# Mutating a minibinder against an archaeal Toprim protein

The target is a Toprim domain-containing protein from a Thermoprotei archaeon, possibly just one domain of it.

Target sequence: MKPRNQAVEEIRRIIEEMNKNVDVVIVEGVHDESVLRSLGYRGEILKFSSFRGVLSISDFLEREFSRKSVLILTDYDRRGEMINKRIKKALESSYVKIEERLRKELKILLLKYSMKTIEEAREFVNYSEFL

Starting binder, 89 residues: GLSPEEAAKKLMRELKDRVNPYVQFQFFNYFRKKLKENPEYYKELERFRKLALSVDGKEIDRLFKKYRDEGLSPEEAAEKVVKELLKKQ

Backbone model:
């Protein structure tokens, strides 16, 4: 099967790196979970919307994911970046490992192609698979 | 004639390597929907195709990015780019 385009390959590479190196991904809600599953992420997902706030999810992570790798994939808008920053701060003295590189790499990739969200990337990938 | 899907795919292939792949995808979505609603929109597709192939694809990409940066959705940005190019006729 010939490659569809470089953008799809770059997106798939990041998803596979997540599958290999990340123990849990934090998303904002149910829609984001569905998007990641559609893109091929197979690992554990926690939805921020299922918790009472930053301290609640941070306490859970400290108990259940000590010495594990956590990727925070809240949106790249002001609210999503605030949630990311606050969870990181709450866990800075813990044994939880925050995967900051992959969050940053995904942001850069999305901006390269004038995408703003992972949902937009999922729509694009799905389109390319049917051509 | 071509079905809406086939007409939109043809445009996408003609813009390959000239326009950002995501922008191509959004033009495909735009014209497919317009043709489903009104087959006469094929005239606008043909006008757009000629204009899009006559300009620098980087300008198309720049306009799309500009509208995305202004807060428009991908669908809104694609529509606005299409309408601006069609005005230049």
């Amino acid at each position: 099967m010939k490659p569809r385009n470089q953008a799809v390959e770059e997106i798939r590479r990041i998803i596979e790196e997540m599958n290999k190196n990340v123990d849990v991904v934090i998303v904002e809600g149910v829609h984001d979970e569905s998007v990641l599953r559609s893109l091929g992420y197979r690992g554990e997902i926690l939805k921020f919307s299922s918790f009472r706030g930053v301290l609640s999810i941070s306490d859970f992570l400290e108990r259940e994911f000590s010495r594990k790798s956590v990727l925070i994939l809240t949106d790249y808008d002001r609210r999503g970046e605030m949630i990311n920053k606050r969870i990181k701060k709450a866990l800075e003295s813990s044994y939880v490992k925050i995967e900051e590189r992959l969050r940053k790499e995904l942001k850069i990739l999305l901006l390269k192609y004038s995408m703003k969200t992972i949902e937009e990337a999922r729509e694009f990938v799905n389109y390319s698979e049917f051509l | 004639g071509l079905s809406p899907e086939e007409a939109a795919k043809k445009l996408m292939r003609e813009l390959k390597d000239r326009v950002n792949p995501y922008v191509q995808f959004q033009f495909f979505n735009y014209f497919r929907k317009k043709l489903k609603e009104n087959p006469e929109y094929y005239k606008e597709l043909e006008r757009f195709r000629k204009l899009a192939l006559s300009v620098d694809g980087k300008e198309i990409d720049r306009l799309f990015k500009k509208y995305r940066d202004e807060g428009l959705s991908p669908e809104e940005a694609a529509e606005k780019v299409v309408k601006e190019l069609l005005k230049k006729q």

The site lies mainly near the target's C-terminus, including aromatic Y113, F124, Y127 and F130, nonpolar M115 and L131, and charged K116, E120 and E123. All structures and binding outcomes here are computed, not measured.

## Step 1: F25W and P74D

Q: Which is predicted to bind more strongly, this variant or the starting design?

A: The starting design, by far, so it stays the running best. Binder F25 lies against target E123, F124 and Y127, and P74 against E120. The variant cannot be placed reliably. Tryptophan may crowd the site, or aspartate may repel E120.

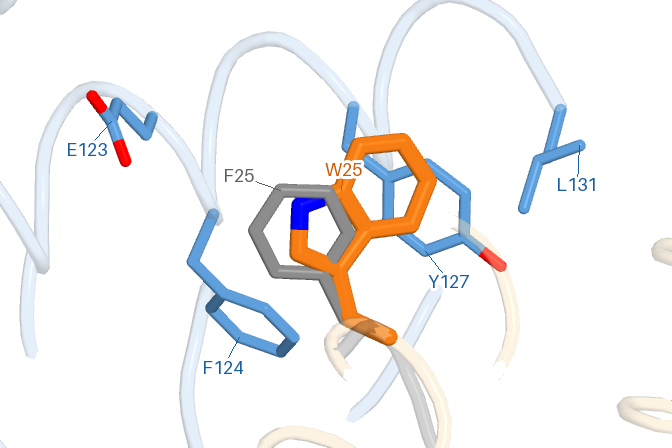
F25W overlaid on the earlier pose near target E123, F124, Y127 and L131, with the old side chain gray, the new orange and target residues blue. Only one of the repeated predictions is pictured each time, with dashes for its possible hydrogen bonds; the description keeps to bonds found in a majority of the models.

## Step 2: Y22F and F25V

Q: True or false: this variant is predicted to bind less tightly than the running best.

A: False; it is predicted to bind more tightly and becomes the running best. Both mutations lie in helix 2. Without its hydroxyl, F22 still meets target S114, M115, E120 and F124. V25 keeps F124 and Y127 but leaves E123, while binder M12 loses Y127. Either mutation could be responsible.

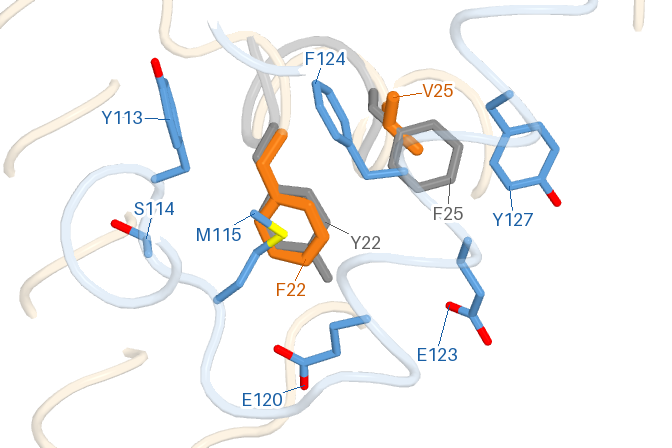
Y22F and F25V beside target M115, E120, F124 and Y127.

## Step 3: R13S and N29E

Q: After these mutations, is predicted binding more or less avid?

A: Apparently neither, so the running best stands. Binder position 13 has no steady contact either way. Position 29 still leans on target Y127 but loses its hydrogen bond there. New contacts, from binder N20 to target K112's backbone and binder P21 to target P3, may compensate.

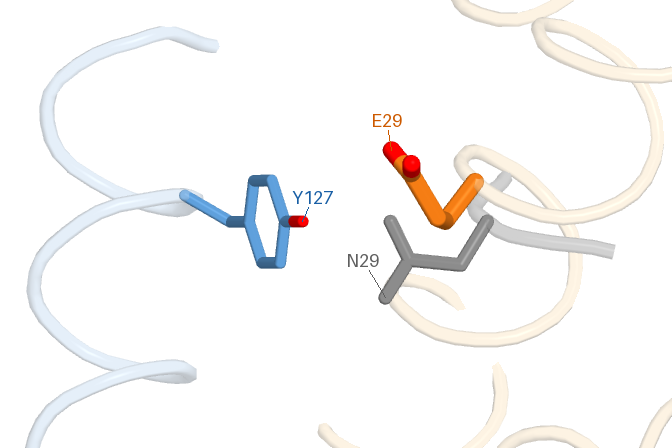
N29E beside target Y127.

## Step 4: N29K and K88S

Q: How does this variant rank against the running best?

A: Its predicted binding is stronger, and both mutations carry forward. Binder K29 still rests on target Y127, trading the hydrogen bond for a salt bridge with E123. That charge pairing is the likelier cause, since position 88, in helix 5, has no steady contact, but neither mutation is tested alone.

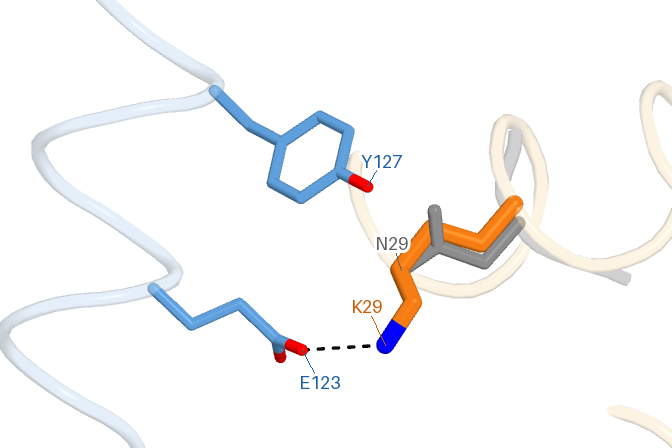
N29K beside target E123 and Y127.

## Step 5: F28L and R68Y

Q: True or false: these mutations weaken predicted binding.

A: True, and greatly; both are dropped. Binder R68, in helix 4, hydrogen-bonds to the backbone of target S114 and forms a backbone hydrogen bond with K116 and a salt bridge with E120. Tyrosine retains only packing on K116 and a hydrogen bond to E120. Binder L28 touches target F130 instead of Y127 and L131. A new salt bridge from binder D69 to target K116 seems insufficient compensation.

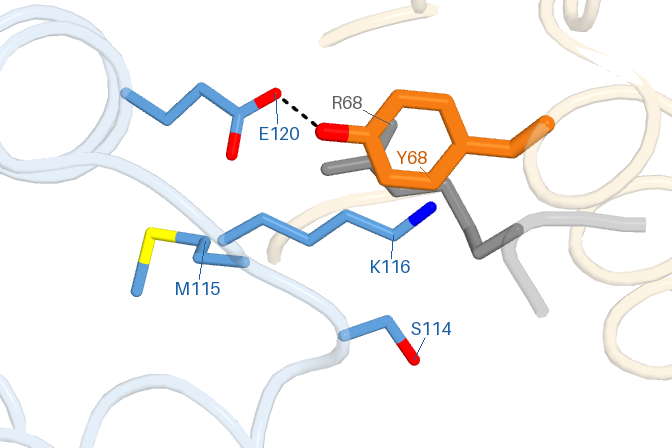
R68Y beside target S114, M115, K116 and E120.

## Step 6: M12A

Q: Does the modelled binder now hold the target more or less avidly?

A: More avidly, it seems, and A12 joins the running best. Both methionine and alanine touch target L131, so the contacts do not explain the gain. Alanine may fit more easily or stabilize helix 1.

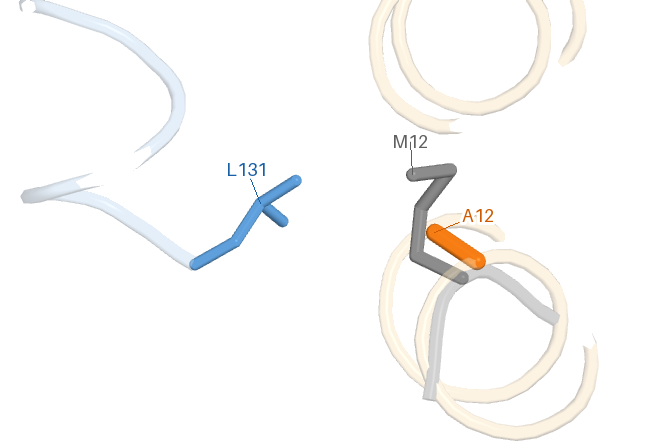
M12A beside target L131.

## Step 7: Q24R and K29E

Q: Which binds more strongly in the model, this variant or the running best?

A: The running best, which is kept. Binder E29 hydrogen-bonds to target Y127 but forfeits the salt bridge with E123, a plausible cost of reversing the charge. Position 24 merely grazes the target, at R4 before and L131 after. Binder R32 also loses its hydrogen bond to target Y127.

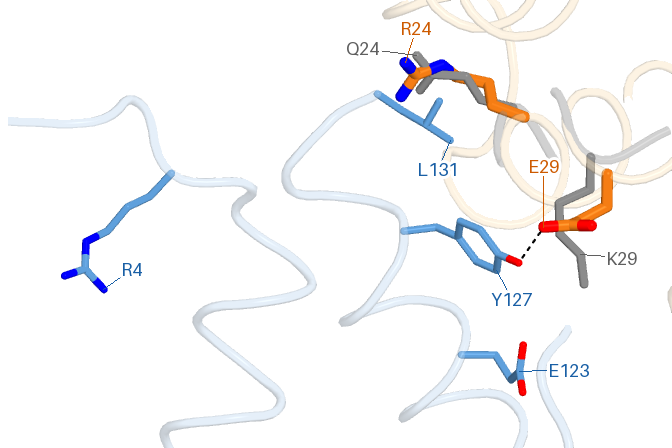
K29E and Q24R near target R4, E123, Y127 and L131.

## Step 8: V25F

Q: True or false: this variant is expected to bind less tightly.

A: True, predicted binding weakens, so V25 stays. Phenylalanine regains target E123, but binder E5 loses target F130, and binder F28 loses F130 and L131. The larger ring may hold these neighbors away, which suggests that valine contributes in step 2.

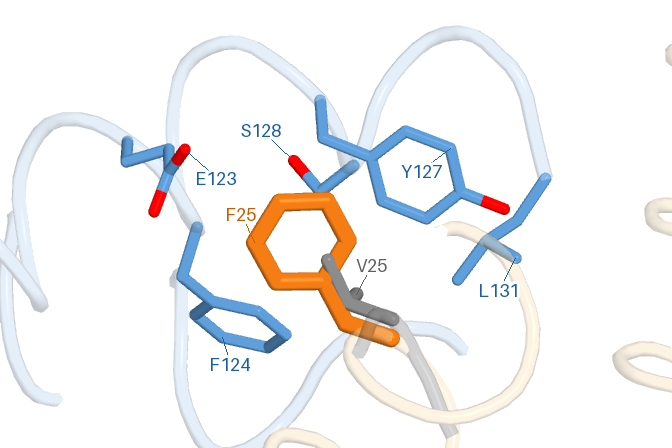
V25F beside target E123, F124, Y127 and L131.

## Step 9: R18K and V23L

Q: After these mutations, is binding expected to be more or less avid?

A: More avid, by prediction, and this becomes the running best. Neither loop position 18 nor helix 2 position 23 steadily touches the target, before or after. Binder F22 loses target Y113, and binder E75 approaches the like-charged target E123. These shifts leave the gain unexplained.

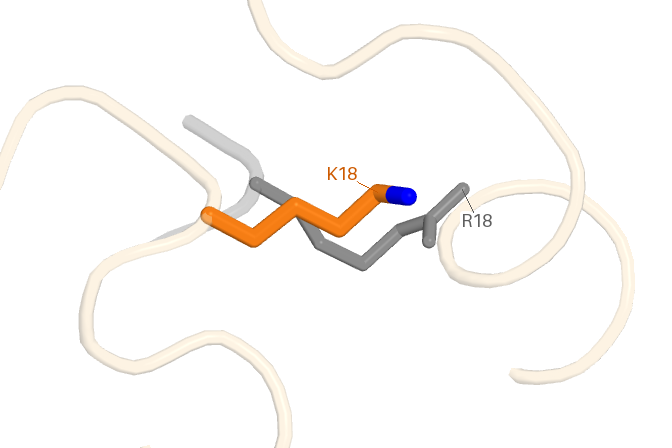
R18K, with no target residue close enough to draw.

## Step 10: F22I and K29P

Q: Where does this variant rank against the running best?

A: Far below it in predicted binding, so it is discarded. No dependable pose emerges. Isoleucine may fill binder F22's place against target M115 and F124 poorly, while proline removes the charge that pairs with E123 and probably distorts helix 2.

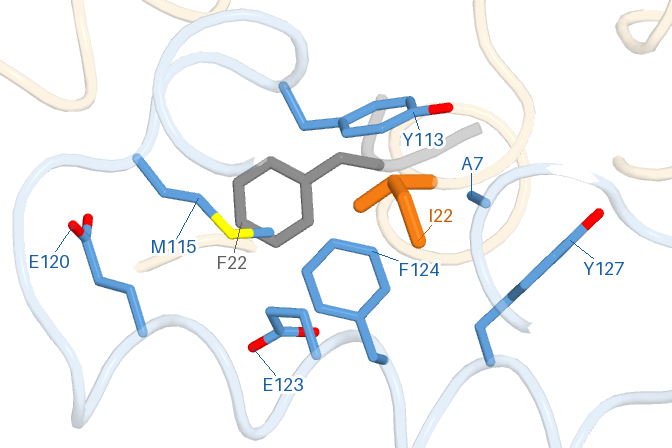
F22I near target Y113, M115, E120 and F124.

## Step 11: R32N and E75Q

Q: True or false: this pair loosens predicted binding.

A: False; it is roughly equal, and the running best stands. Binder N32 gives up arginine's hydrogen bond to target Y127, while Q75 removes a negative charge near target E123. The effects may cancel, or both may be minor.

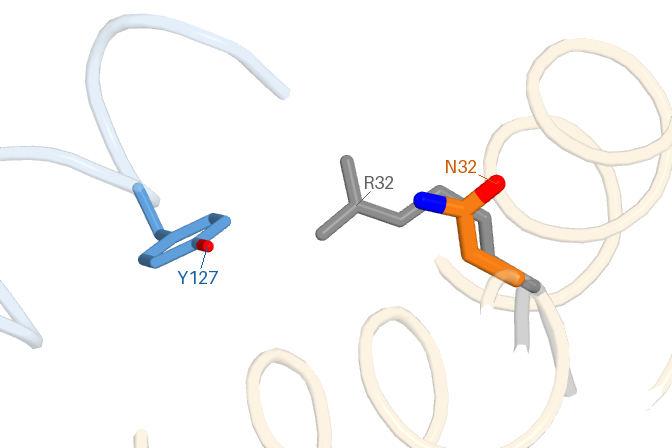
R32N near target Y127.

## Step 12: F22Y and K29N

Q: With these mutations, is modelled binding more or less avid?

A: Much less avid, it seems, so neither is kept. Binder Y22 gains a hydrogen bond to target E120 but loses S114. N29 only brushes target Y127 and lacks the salt bridge to E123, which also loses its hydrogen bond from binder Q26. Both mutations restore starting residues, and their effects cannot be separated.

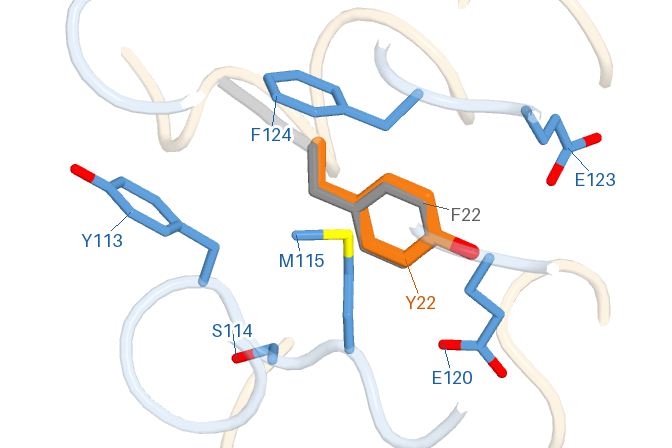
F22Y beside target S114, M115, E120 and F124.

## Step 13: F22L and R68A

Q: Which is the stronger predicted binder, this variant or the running best?

A: The running best, by a wide margin, and it stays. The variant's placement is uncertain. Leucine lacks the flat ring that binder F22 lays against target M115 and F124, and alanine cannot replace R68's salt bridge to E120. Either loss might suffice.

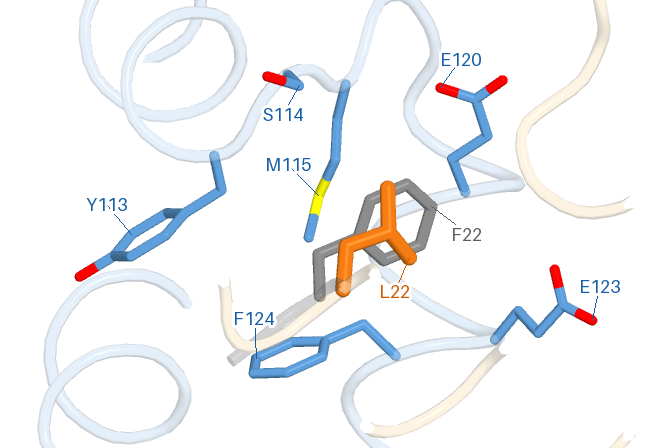
F22L near target S114, M115, E120 and F124.

## Step 14: N20M and R68K

Q: True or false: this variant binds less tightly in the model.

A: True, far less tightly, and it is set aside with no trustworthy pose. Binder N20, in the loop before helix 2, touches target Y113 and hydrogen-bonds to its backbone, a bond methionine's side chain is ill suited to make. Lysine keeps R68's charge but changes its shape.

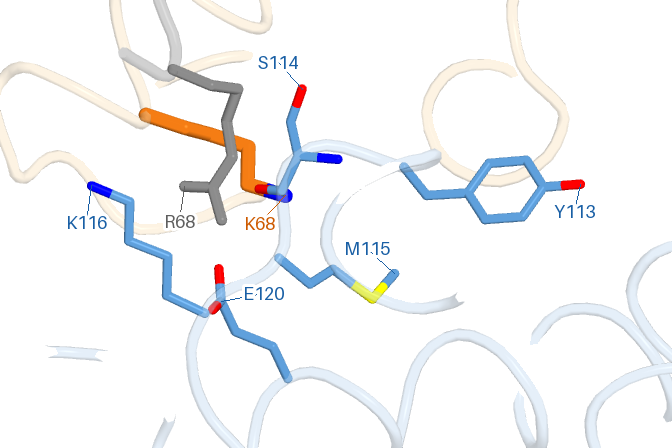
R68K near target S114, K116 and E120.

## Step 15: K9R

Q: Does K9R make predicted binding more or less avid?

A: Neither, apparently, so K9 stays. At this helix 1 position, both residues hydrogen-bond to the backbone of target F130 and rest against F130 and L131. Either long, basic side chain seems adequate.

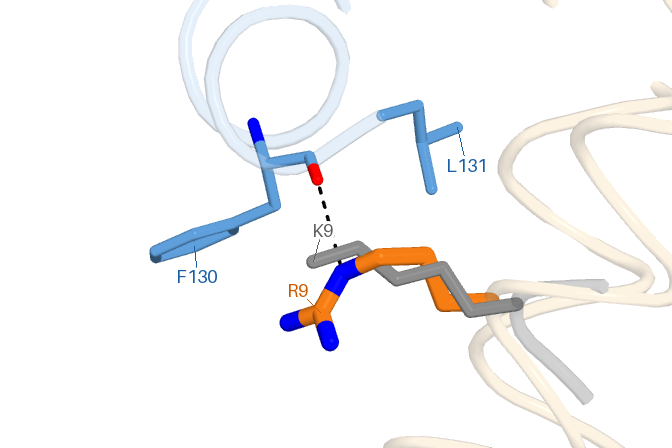
K9R beside target F130 and L131.

## Step 16: R13I and R68S

Q: How does this variant compare with the running best?

A: It is predicted to bind far more weakly and is dropped; its pose is unresolved. Binder R13 only skims target L131, so suspicion falls on S68, probably too short to bridge target S114 and E120.

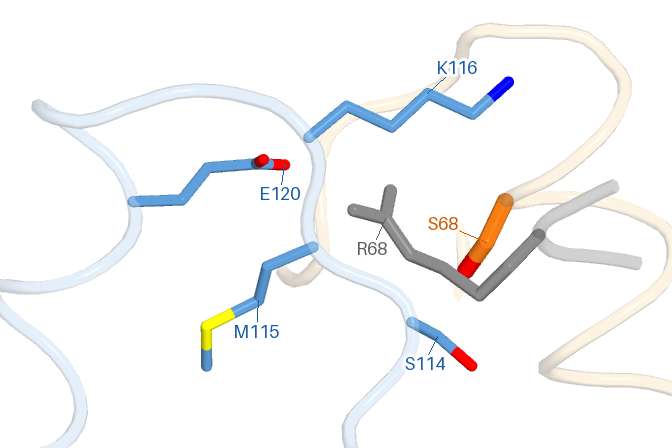
R68S near target S114, M115, K116 and E120.

## Step 17: R68K

Q: True or false: this mutation alone weakens predicted binding.

A: True, severely, so R68 stays. Again no reliable pose forms, and this mutation could by itself account for step 14. Positive charge seems insufficient: arginine's broad guanidinium group can probably engage target S114's backbone and E120 together in a way lysine cannot.

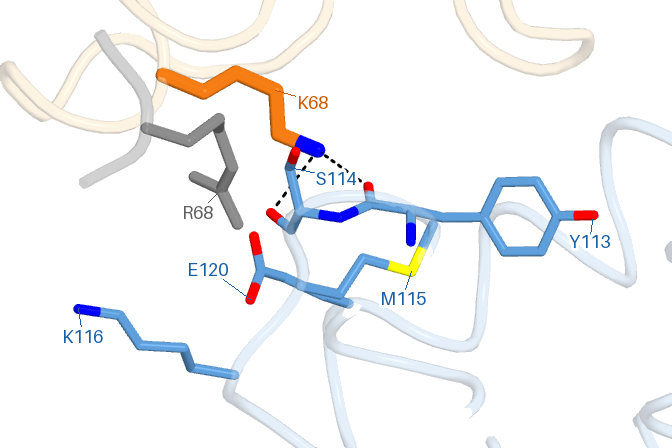
R68K near target Y113, S114, K116 and E120.

## The resulting design

The overall best comes from step 9 and carries M12A, R18K, Y22F, V23L, F25V, N29K and K88S. It is predicted to bind far more strongly than the starting design, with a confidently modelled interface.

Its sequence: GLSPEEAAKKLARELKDKVNPFLQVQFFKYFRKKLKENPEYYKELERFRKLALSVDGKEIDRLFKKYRDEGLSPEEAAEKVVKELLKSQ

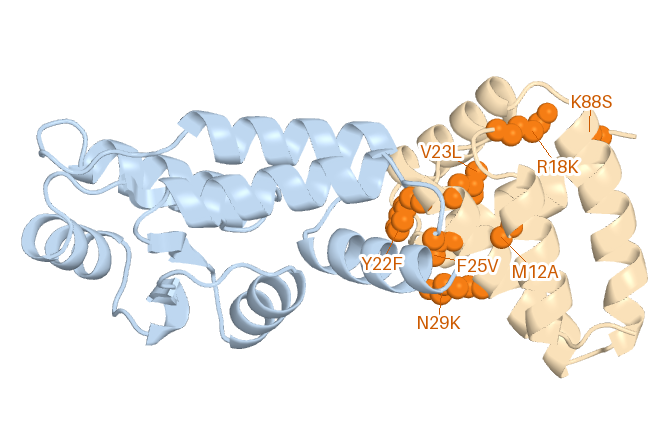
The whole final complex, with the target pale blue, the binder pale orange and side chains that differ from the start as orange spheres.

## What this target wants

The predictions favor arginine at binder position 68, engaging target S114, K116 and E120. Along helix 2 they favor phenylalanine at 22 against target M115 and F124, compact valine at 25 against F124 and Y127, and lysine at 29 opposite E123, although 22 and 29 are never changed alone.

Binder N20 and P21 cover target Y113, and F28 spans Y127, F130 and L131. In helix 1, the predictions favor alanine at 12 and accept lysine or arginine at 9.

They argue against replacing R68, even with lysine, and against large rings at 25. More tentatively, they discourage losing the positive charge at 29 or putting proline in the middle of helix 2.